# Side-chain swaps in a nanobody against a DUF4326 protein

The target was a DUF4326 domain-containing protein from Cyanophyceae, possibly a single domain of it.

Target sequence: MIKVSNGYIVGWDAGHYIGRAGKGKKGSALANPFKLADTSNSEERDRVIAKYRRWLWQKIQEKDAAVMAELFYLKEQAIANELNLLCFCKQPTREVACHGDVIKSCLEWMIK

Starting nanobody, numbered sequentially: EVQLVESGGGLVQAGGSLRLSCVASGISLSNNTNAWYRQPPGNERDWVATIYKTVTYAADSVKGRFTVSRDNAKNTLYLQMNSLEPEDTATYYCWDNHDDIWGQGTLVTVSS

Co-folded model of the target and the binder:
Amino acid sequence: MIKVSNGYIVGWDAGHYIGRAGKGKKGSALANPFKLADTSNSEERDRVIAKYRRWLWQKIQEKDAAVMAELFYLKEQAIANELNLLCFCKQPTREVACHGDVIKSCLEWMIK
Amino acid sequence: EVQLVESGGGLVQAGGSLRLSCVASGISLSNNTNAWYRQPPGNERDWVATIYKTVTYAADSVKGRFTVSRDNAKNTLYLQMNSLEPEDTATYYCWDNHDDIWGQGTLVTVSS
Repeated sequence: MIKVSNGYIVGWDAGHYIGRAGKGKKGSALANPFKLADTSNSEERDRVIAKYRRWLWQKIQEKDAAVMAELFYLKEQAIANELNLLCFCKQPTREVACHGDVIKSCLEWMIK
Repeated sequence: EVQLVESGGGLVQAGGSLRLSCVASGISLSNNTNAWYRQPPGNERDWVATIYKTVTYAADSVKGRFTVSRDNAKNTLYLQMNSLEPEDTATYYCWDNHDDIWGQGTLVTVSS
């Protein structure tokens, strides 16, 4: 089972960090390179997530060494255990789209 | 400063074995994605093998013959090359995904 969770809520030790470098965290190769200007704007967020989906697909087609390595690692973790992808976005009180949702879908496709 | 230094290249007969080393200084290889690439004479640089955490994978052309490994205590990446073929003749480069760092290369020549 693959979950996408806010690391501030569940703890940063509760899974695999998928965000950018910063605040003492090493960045993930799967980090979203497309920044969101207004975090409360759901239409902008949906557009950014669509860009991320295309970007990730292109990285897979290119066989980008870092992206593929991290995806294979996460695939193995998801098969062996429950996998928790950690981001800053998910909220307990509302549904929030996140690049982690794209990664989850990609991993589910890779597993079959 | 930051350097990756390959060694272990040389002349070897077809069917033989060779182990390449890549010693890092100025960065730690642990928890990074590392890879080997090779550039055959007169050709573009090709991906050979990648290591990230518990995952390794290799190009189809070398799968089963080449094994990438890493010794974090020695900060060293290795490529074990078995059953060498003349088509494996190339300059071999190590790579680290953090800051996109490359070594100078080590030449491997496989004679028929």

All structures and binding outcomes here were computed, and none was measured.

## 1. Y52R, V55A and Y57E

These swaps changed the nanobody's CDR2, where Tyr52 lay against target Ala69, Glu70 and Tyr73, and Val55 against target Phe72 and Tyr73. Nanobody Tyr57 touched target Met68, Ala69 and Phe72 and hydrogen-bonded to the backbone of Ala65 and Ala69.

Predicted binding was far weaker, so the starting design remained the parent sequence, the best so far. The variant could not be placed reliably, perhaps because charges and a shorter side chain suited this largely nonpolar helical surface poorly.

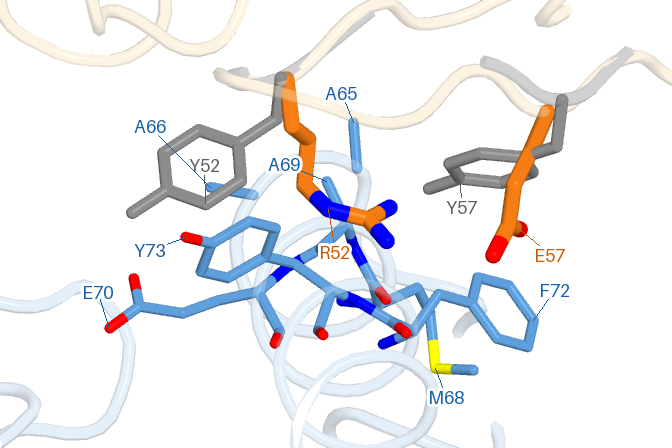
Y52R and Y57E laid onto the parent's pose, with old side chains gray, new ones orange and target residues, including Met68, Ala69 and Tyr73, blue. Throughout, dashed lines are the polar contacts of just the one model drawn; the discussion ignores those that don't recur across predictions.

## 2. S30G, Y52H and V55I

Nanobody Ser30, in CDR1, grazed target Lys26, while Tyr52 and Val55 shared target Tyr73.

Modelled binding was far worse than the parent's. No dependable pose emerged. Histidine is smaller and more polar than tyrosine, and isoleucine bulkier than valine, so either could have disturbed the fit.

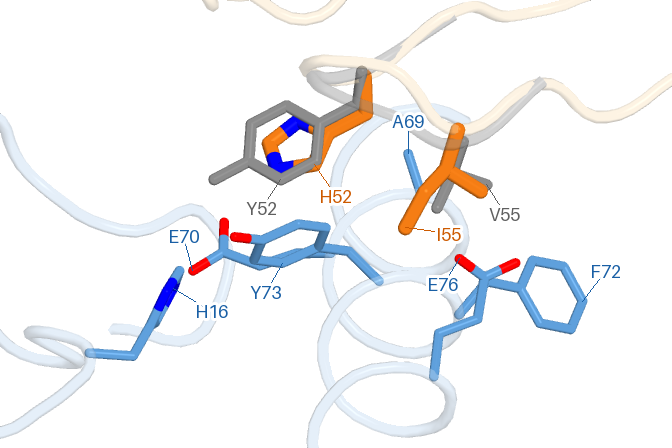
Y52H and V55I overlaid on the parent's pose near target Ala69, Phe72 and Tyr73.

## 3. N32Y and V55R

Nanobody Asn32 hydrogen-bonded to target Lys26, and Val55 met the rings of target Phe72 and Tyr73.

The predicted interaction suffered badly, and the pose was uncertain. A long, charged arginine may have fitted poorly in valine's compact site, though N32Y could also have contributed.

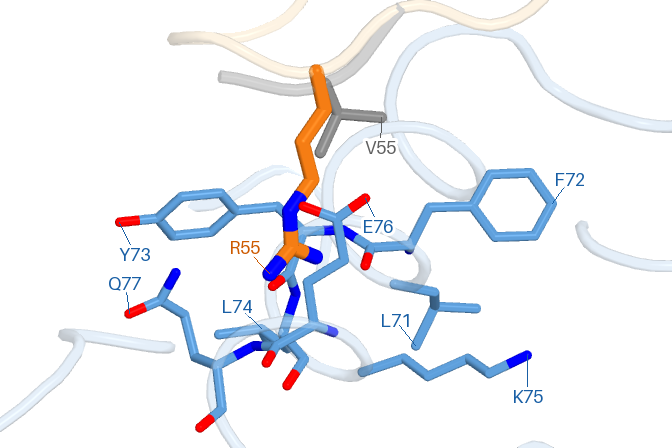
V55R overlaid on the parent's pose near target Phe72, Tyr73 and Glu76.

## 4. Y52H and Y57L

Both CDR2 tyrosines, which shared target Ala69, were replaced.

In silico, this looked like a downgrade. His52 and Leu57 kept the packing partners of their predecessors, but leucine could not make Tyr57's hydrogen bonds. In CDR3, Trp95 and Asn97 also lost target Ala65 and Ala66, respectively. Neither swap could be blamed alone.

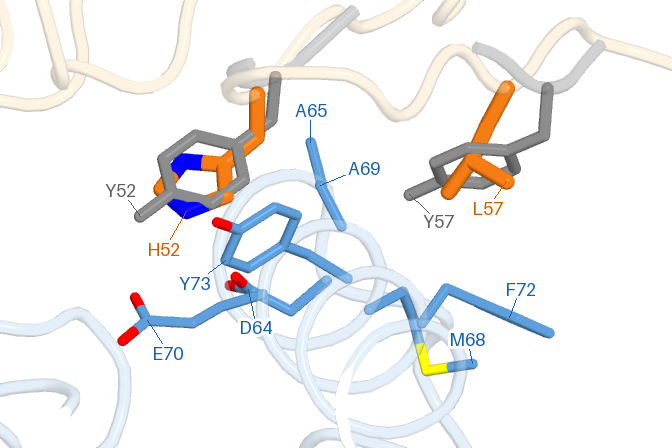
Y57L and Y52H beside target Met68, Ala69, Phe72 and Tyr73.

## 5. N31P, N32E and Y57F

Nanobody Asn31 brushed target Lys26, Asn32 hydrogen-bonded to it, and Tyr57 bonded to the target's helical backbone.

The variant was expected to bind far worse, and its placement was unreliable. Proline may have distorted CDR1, while phenylalanine lacked tyrosine's hydrogen-bonding hydroxyl.

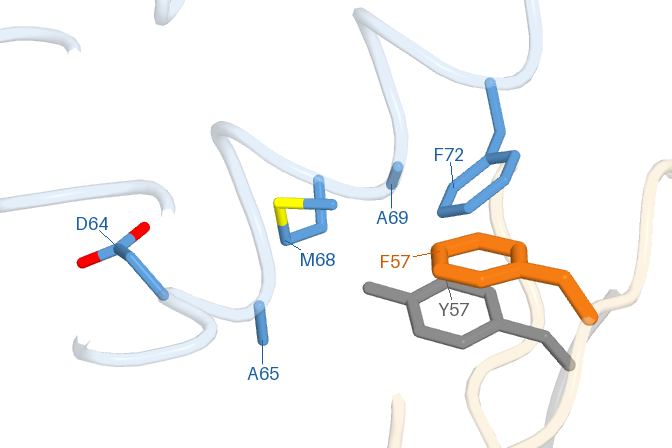
Y57F beside target Ala65, Met68, Ala69 and Phe72.

## 6. N32D, T33I and N97Y

Nanobody Asn32 bonded to target Lys26, while Thr33 and Asn97 both rested on target Ala66.

The prediction was stronger binding, and this variant became the parent sequence. Ile33 kept target Ala66, and Tyr97 spanned target Ala29 and Ala66. Nanobody His98 now touched target Lys26 and hydrogen-bonded to the Gly27 backbone. Asp32 had no lasting contact, and Trp95 lost target Ala65. Larger, less polar side chains probably covered the small alanines better.

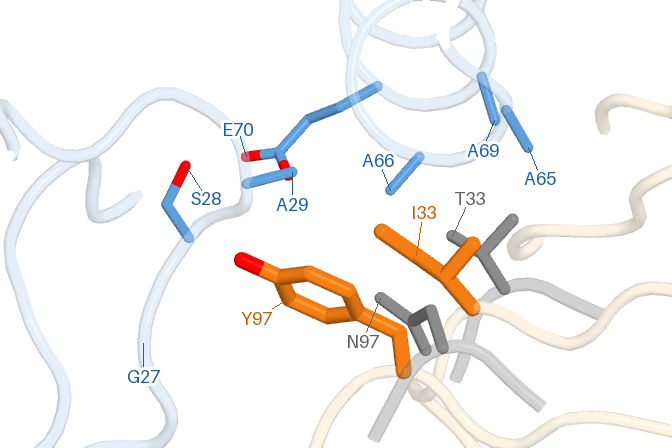
T33I and N97Y beside target Ala29 and Ala66.

## 7. K53R, T54S and Y57L

Nanobody Lys53 leaned on target Tyr73, and Thr54 hydrogen-bonded to target Glu76. Tyr57 now touched only target Met68 and Phe72, without its earlier hydrogen bonds.

Computed binding was better than the parent's, and all three swaps were kept. Arg53 and Ser54 preserved the old contacts, while Leu57 added target Ala69. With tyrosine's hydroxyl no longer bonded, leucine may have filled this nonpolar site at little cost. Variant 4 had tested it on a different background, alongside Y52H.

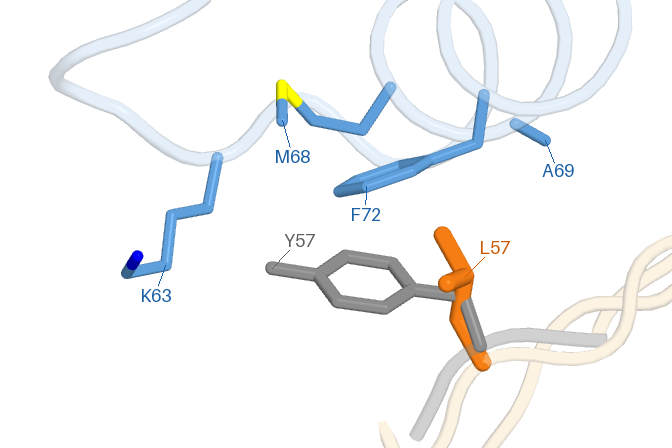
Y57L beside target Met68, Ala69 and Phe72.

## 8. I33M and R53W

Nanobody Ile33 covered target Ala66, and Arg53 lay against target Tyr73.

The modelled interaction suffered, so the parent stayed. Both replacements kept their partners. Nanobody Asp32 even gained a salt bridge to target Lys26, and Leu57 reached target Ala65, so the contacts did not explain the loss.

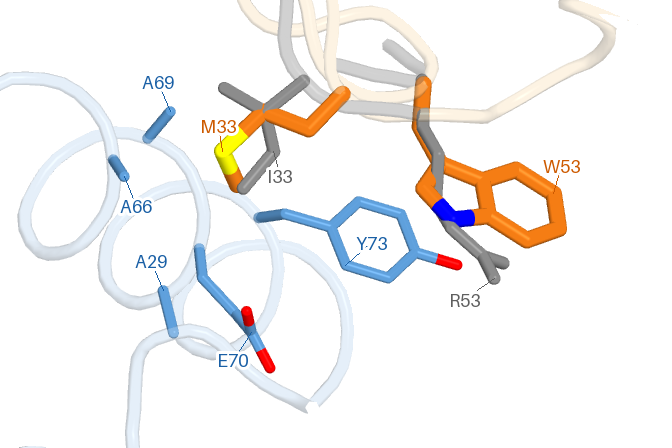
I33M and R53W beside target Ala66 and Tyr73.

## 9. Y52R, Y97V and H98A

Nanobody Tyr52 covered target Ala69, Glu70 and Tyr73. Tyr97 touched target Ala29 and Ala66, and His98 held target Lys26 and Gly27.

Computationally, this was a large downgrade, with no trustworthy pose. Losing rings from both CDR2 and CDR3 probably removed too much packing surface, and alanine could not supply histidine's hydrogen bond.

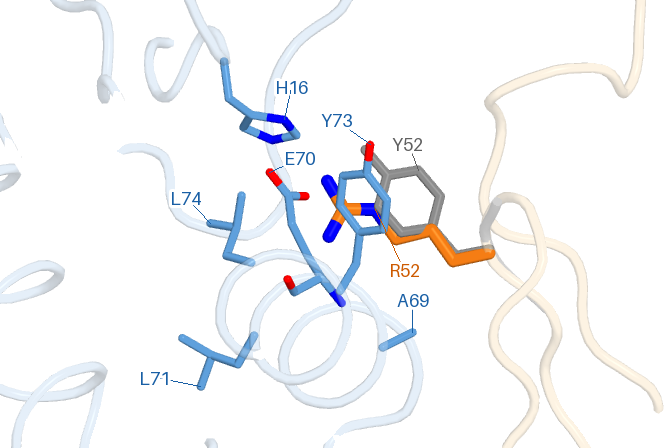
Y52R overlaid on the parent's pose near target Ala69, Glu70 and Tyr73.

## 10. S28L and L57G

The nanobody's Ser28 skimmed target Lys26, while Leu57 nestled against target Met68, Ala69 and Phe72.

The variant was expected to bind far worse. Leu28 remained marginal and Gly57 made no stable contact, although nanobody Val55 gained target Glu76. Leaving the nonpolar patch uncovered was the likeliest cause.

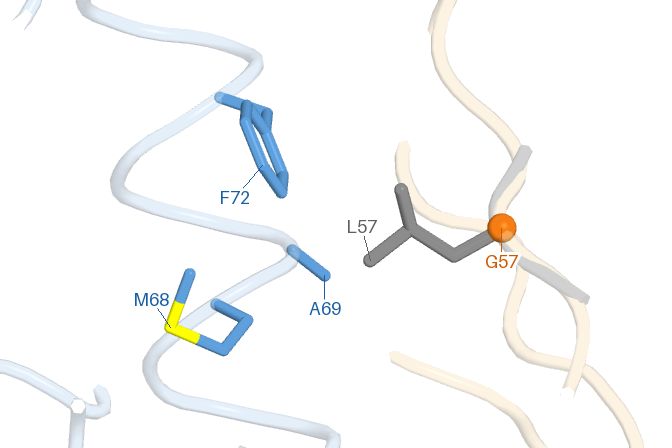
L57G beside target Met68, Ala69 and Phe72.

## 11. D32L and L57V

Nanobody Asp32 only grazed target Lys26, whereas Leu57 spanned target Met68, Ala69 and Phe72.

Weaker binding was predicted. Leu32 had no persistent contact, Val57 kept only target Phe72, and His98 lost its hold on the target loop. Nanobody Thr50 gained target Ala69 and Asp60 formed a salt bridge with target Lys63, apparently without compensating. Valine was probably too short.

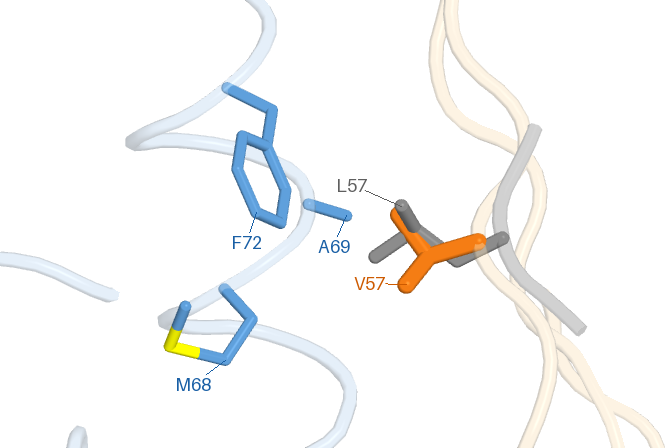
L57V beside target Met68, Ala69 and Phe72.

## 12. D32R, I33L and H98R

Nanobody Asp32 and His98 sat near target Lys26, with His98 also bonded to Gly27, and Ile33 touched target Ala66.

Predicted binding fell far below the parent's, and the pose was unresolved. The new arginines may have been repelled by the target's lysine, though I33L also changed the shape presented to Ala66.

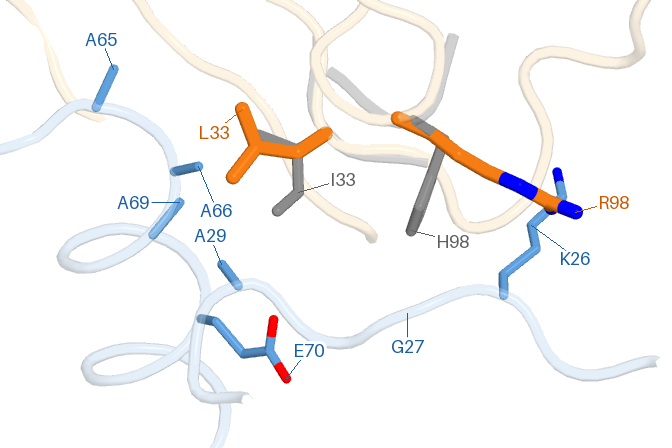
I33L and H98R overlaid on the parent's pose near target Lys26, Gly27 and Ala66.

## 13. I33V, T50I and L57W

Nanobody Ile33 met target Ala66, Thr50 skimmed target Ala65 and Ala69, and Leu57 covered target Met68, Ala69 and Phe72.

The computed interaction suffered greatly, with no reliable placement. Although every replacement was hydrophobic, isoleucine and tryptophan together may have crowded the helix.

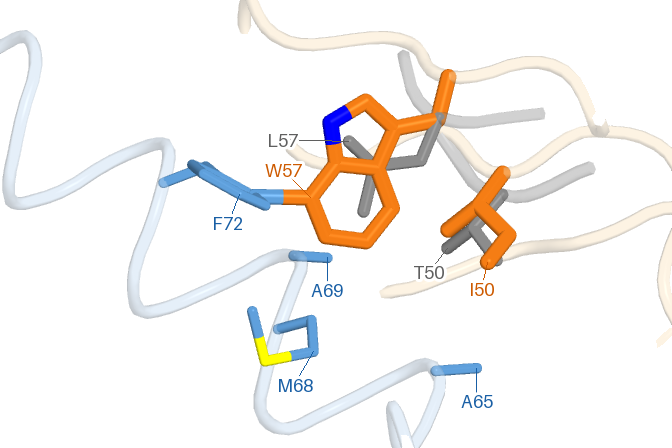
L57W and T50I beside target Ala65, Met68, Ala69 and Phe72.

## 14. A58Y and Y97F

Nanobody Ala58 had no regular target contact, and Tyr97 lay across target Ala29 and Ala66.

In silico, this looked like an upgrade, and it became the parent sequence. Phe97 added target Ser28, and nanobody Trp95 gained target Ala66. Losing the hydroxyl may have let the ring settle closer. Tyr58 made no lasting contact, but an indirect contribution remained possible.

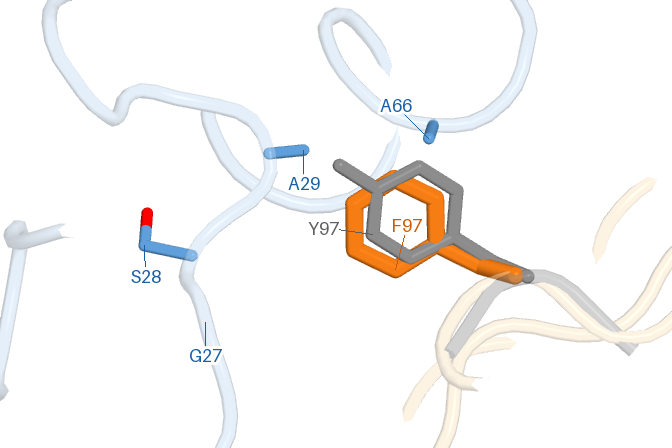
Y97F beside target Ser28, Ala29 and Ala66.

## 15. L29I, F97Y and D99E

The nanobody's Leu29 and Asp99 lacked stable contacts, while Phe97 touched target Ser28, Ala29 and Ala66.

The variant was expected to bind about equally, so the parent stayed. Ile29 and Glu99 remained unengaged. Tyr97 lost target Ser28 and Trp95 lost target Ala66, perhaps offset by a salt bridge from nanobody Asp32 to target Lys26.

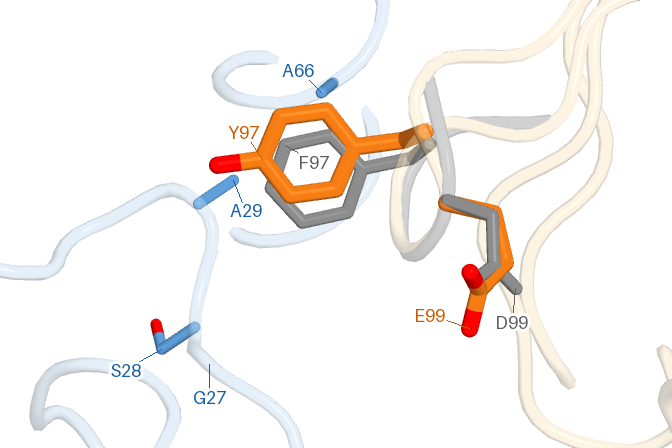
F97Y and D99E, shown with target Ser28, Ala29 and Ala66.

## 16. N34L and F97Y

Nanobody Asn34 made no consistent contact, and Phe97 bridged target Ser28, Ala29 and Ala66.

The predictions suggested unchanged binding, and the parent was retained. Leu34 stayed unengaged, and the contact changes of variant 15 recurred. Either ring therefore seemed acceptable at position 97, which cautioned against crediting variant 14 to Y97F alone.

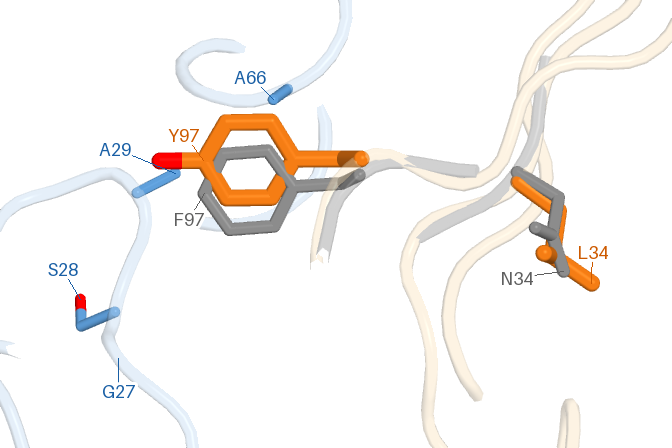
F97Y and N34L, shown with target Ser28, Ala29 and Ala66.

## 17. T50F, Y52R and L57G

Nanobody Thr50 brushed target Ala65 and Ala69, while Tyr52 and Leu57 covered the helix around Ala69.

Modelled binding was far worse than the parent's, with no credible pose. Both Y52R and L57G had appeared in earlier large losses, and phenylalanine at 50 apparently could not replace the packing they removed.

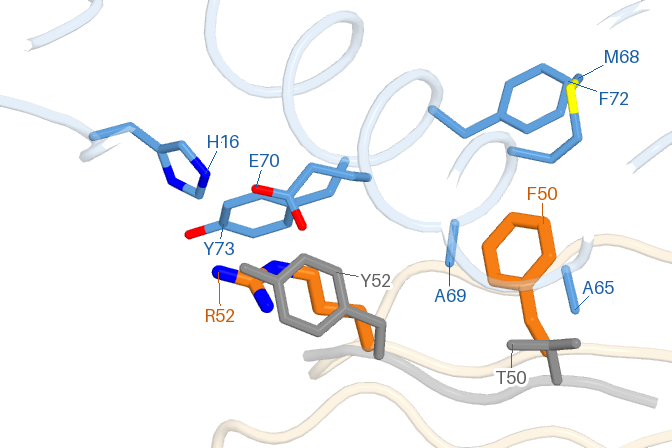
Y52R and T50F beside target Ala65, Ala69, Glu70 and Tyr73.

## 18. I33V, R53Y and L57M

Nanobody Ile33 touched target Ala66, Arg53 met target Tyr73, and Leu57 reached target Met68, Ala69 and Phe72.

The predicted interaction suffered severely. Val33 and Tyr53 kept their partners, but Met57 lost target Phe72. New backbone hydrogen bonds from nanobody Ser28 and Ser30 to target Lys26 did not rescue it. Poorer packing may have contributed, though the contacts hardly explained so large a drop.

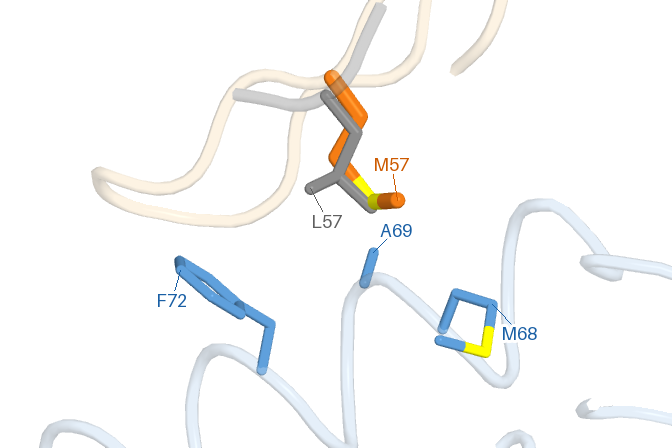
L57M beside target Met68, Ala69 and Phe72.

## 19. I33K, V55Y and F97L

Nanobody Ile33 and Phe97 shared target Ala66, and Val55 sat against target Phe72 and Tyr73.

In computation, this was a large downgrade, and the pose was doubtful. Lysine brought charge to a nonpolar contact, tyrosine may have overfilled valine's site, and leucine removed a ring.

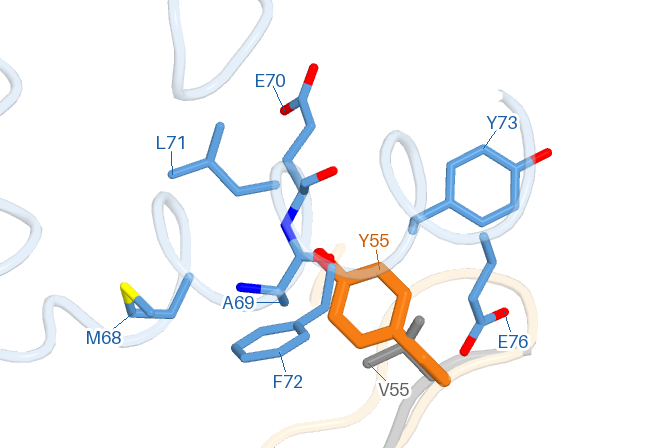
V55Y overlaid on the parent's pose near target Phe72, Tyr73 and Glu76.

## What this target wants from a binder

Variant 14 was the best overall, with a confidently modelled interface and far better predicted binding than the start. It carried N32D, T33I, K53R, T54S, Y57L, A58Y and N97F.

Final sequence: EVQLVESGGGLVQAGGSLRLSCVASGISLSNDINAWYRQPPGNERDWVATIYRSVTLYADSVKGRFTVSRDNAKNTLYLQMNSLEPEDTATYYCWDFHDDIWGQGTLVTVSS

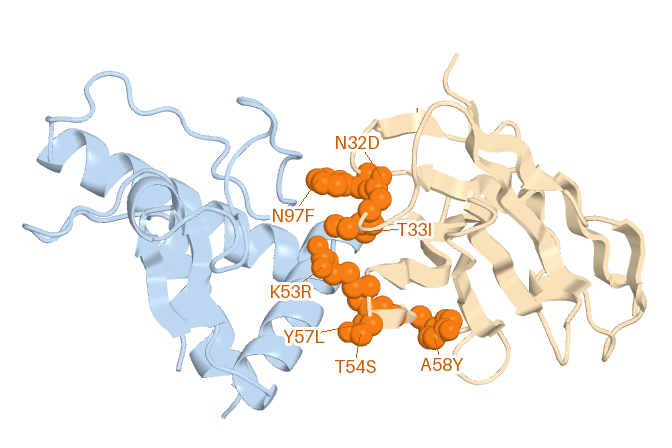
The final complex, with the target pale blue, the nanobody pale orange and side chains changed from the start as orange spheres.

The predictions favored closely fitted coverage of the target's helical face from Ala66 to Tyr73. In CDR2, that meant tyrosine at 52, compact valine at 55 and leucine at 57, across target Met68, Ala69 and Phe72. Nanobody Arg53 lay against target Tyr73, and Ser54 offered a hydroxyl to target Glu76.

Around target Ala66, the predictions favored nanobody Ile33 and either phenylalanine or tyrosine at 97, with Trp95 alongside. Nanobody His98 held the target loop at Lys26 and Gly27.

They disfavored variants that replaced Tyr52 or Val55, shrank or overfilled Leu57, charged the nonpolar contacts, or lost the rings at 97 and 98. Extra salt bridges did not by themselves signal improvement. Because every variant combined swaps, these single-position preferences remain inferences.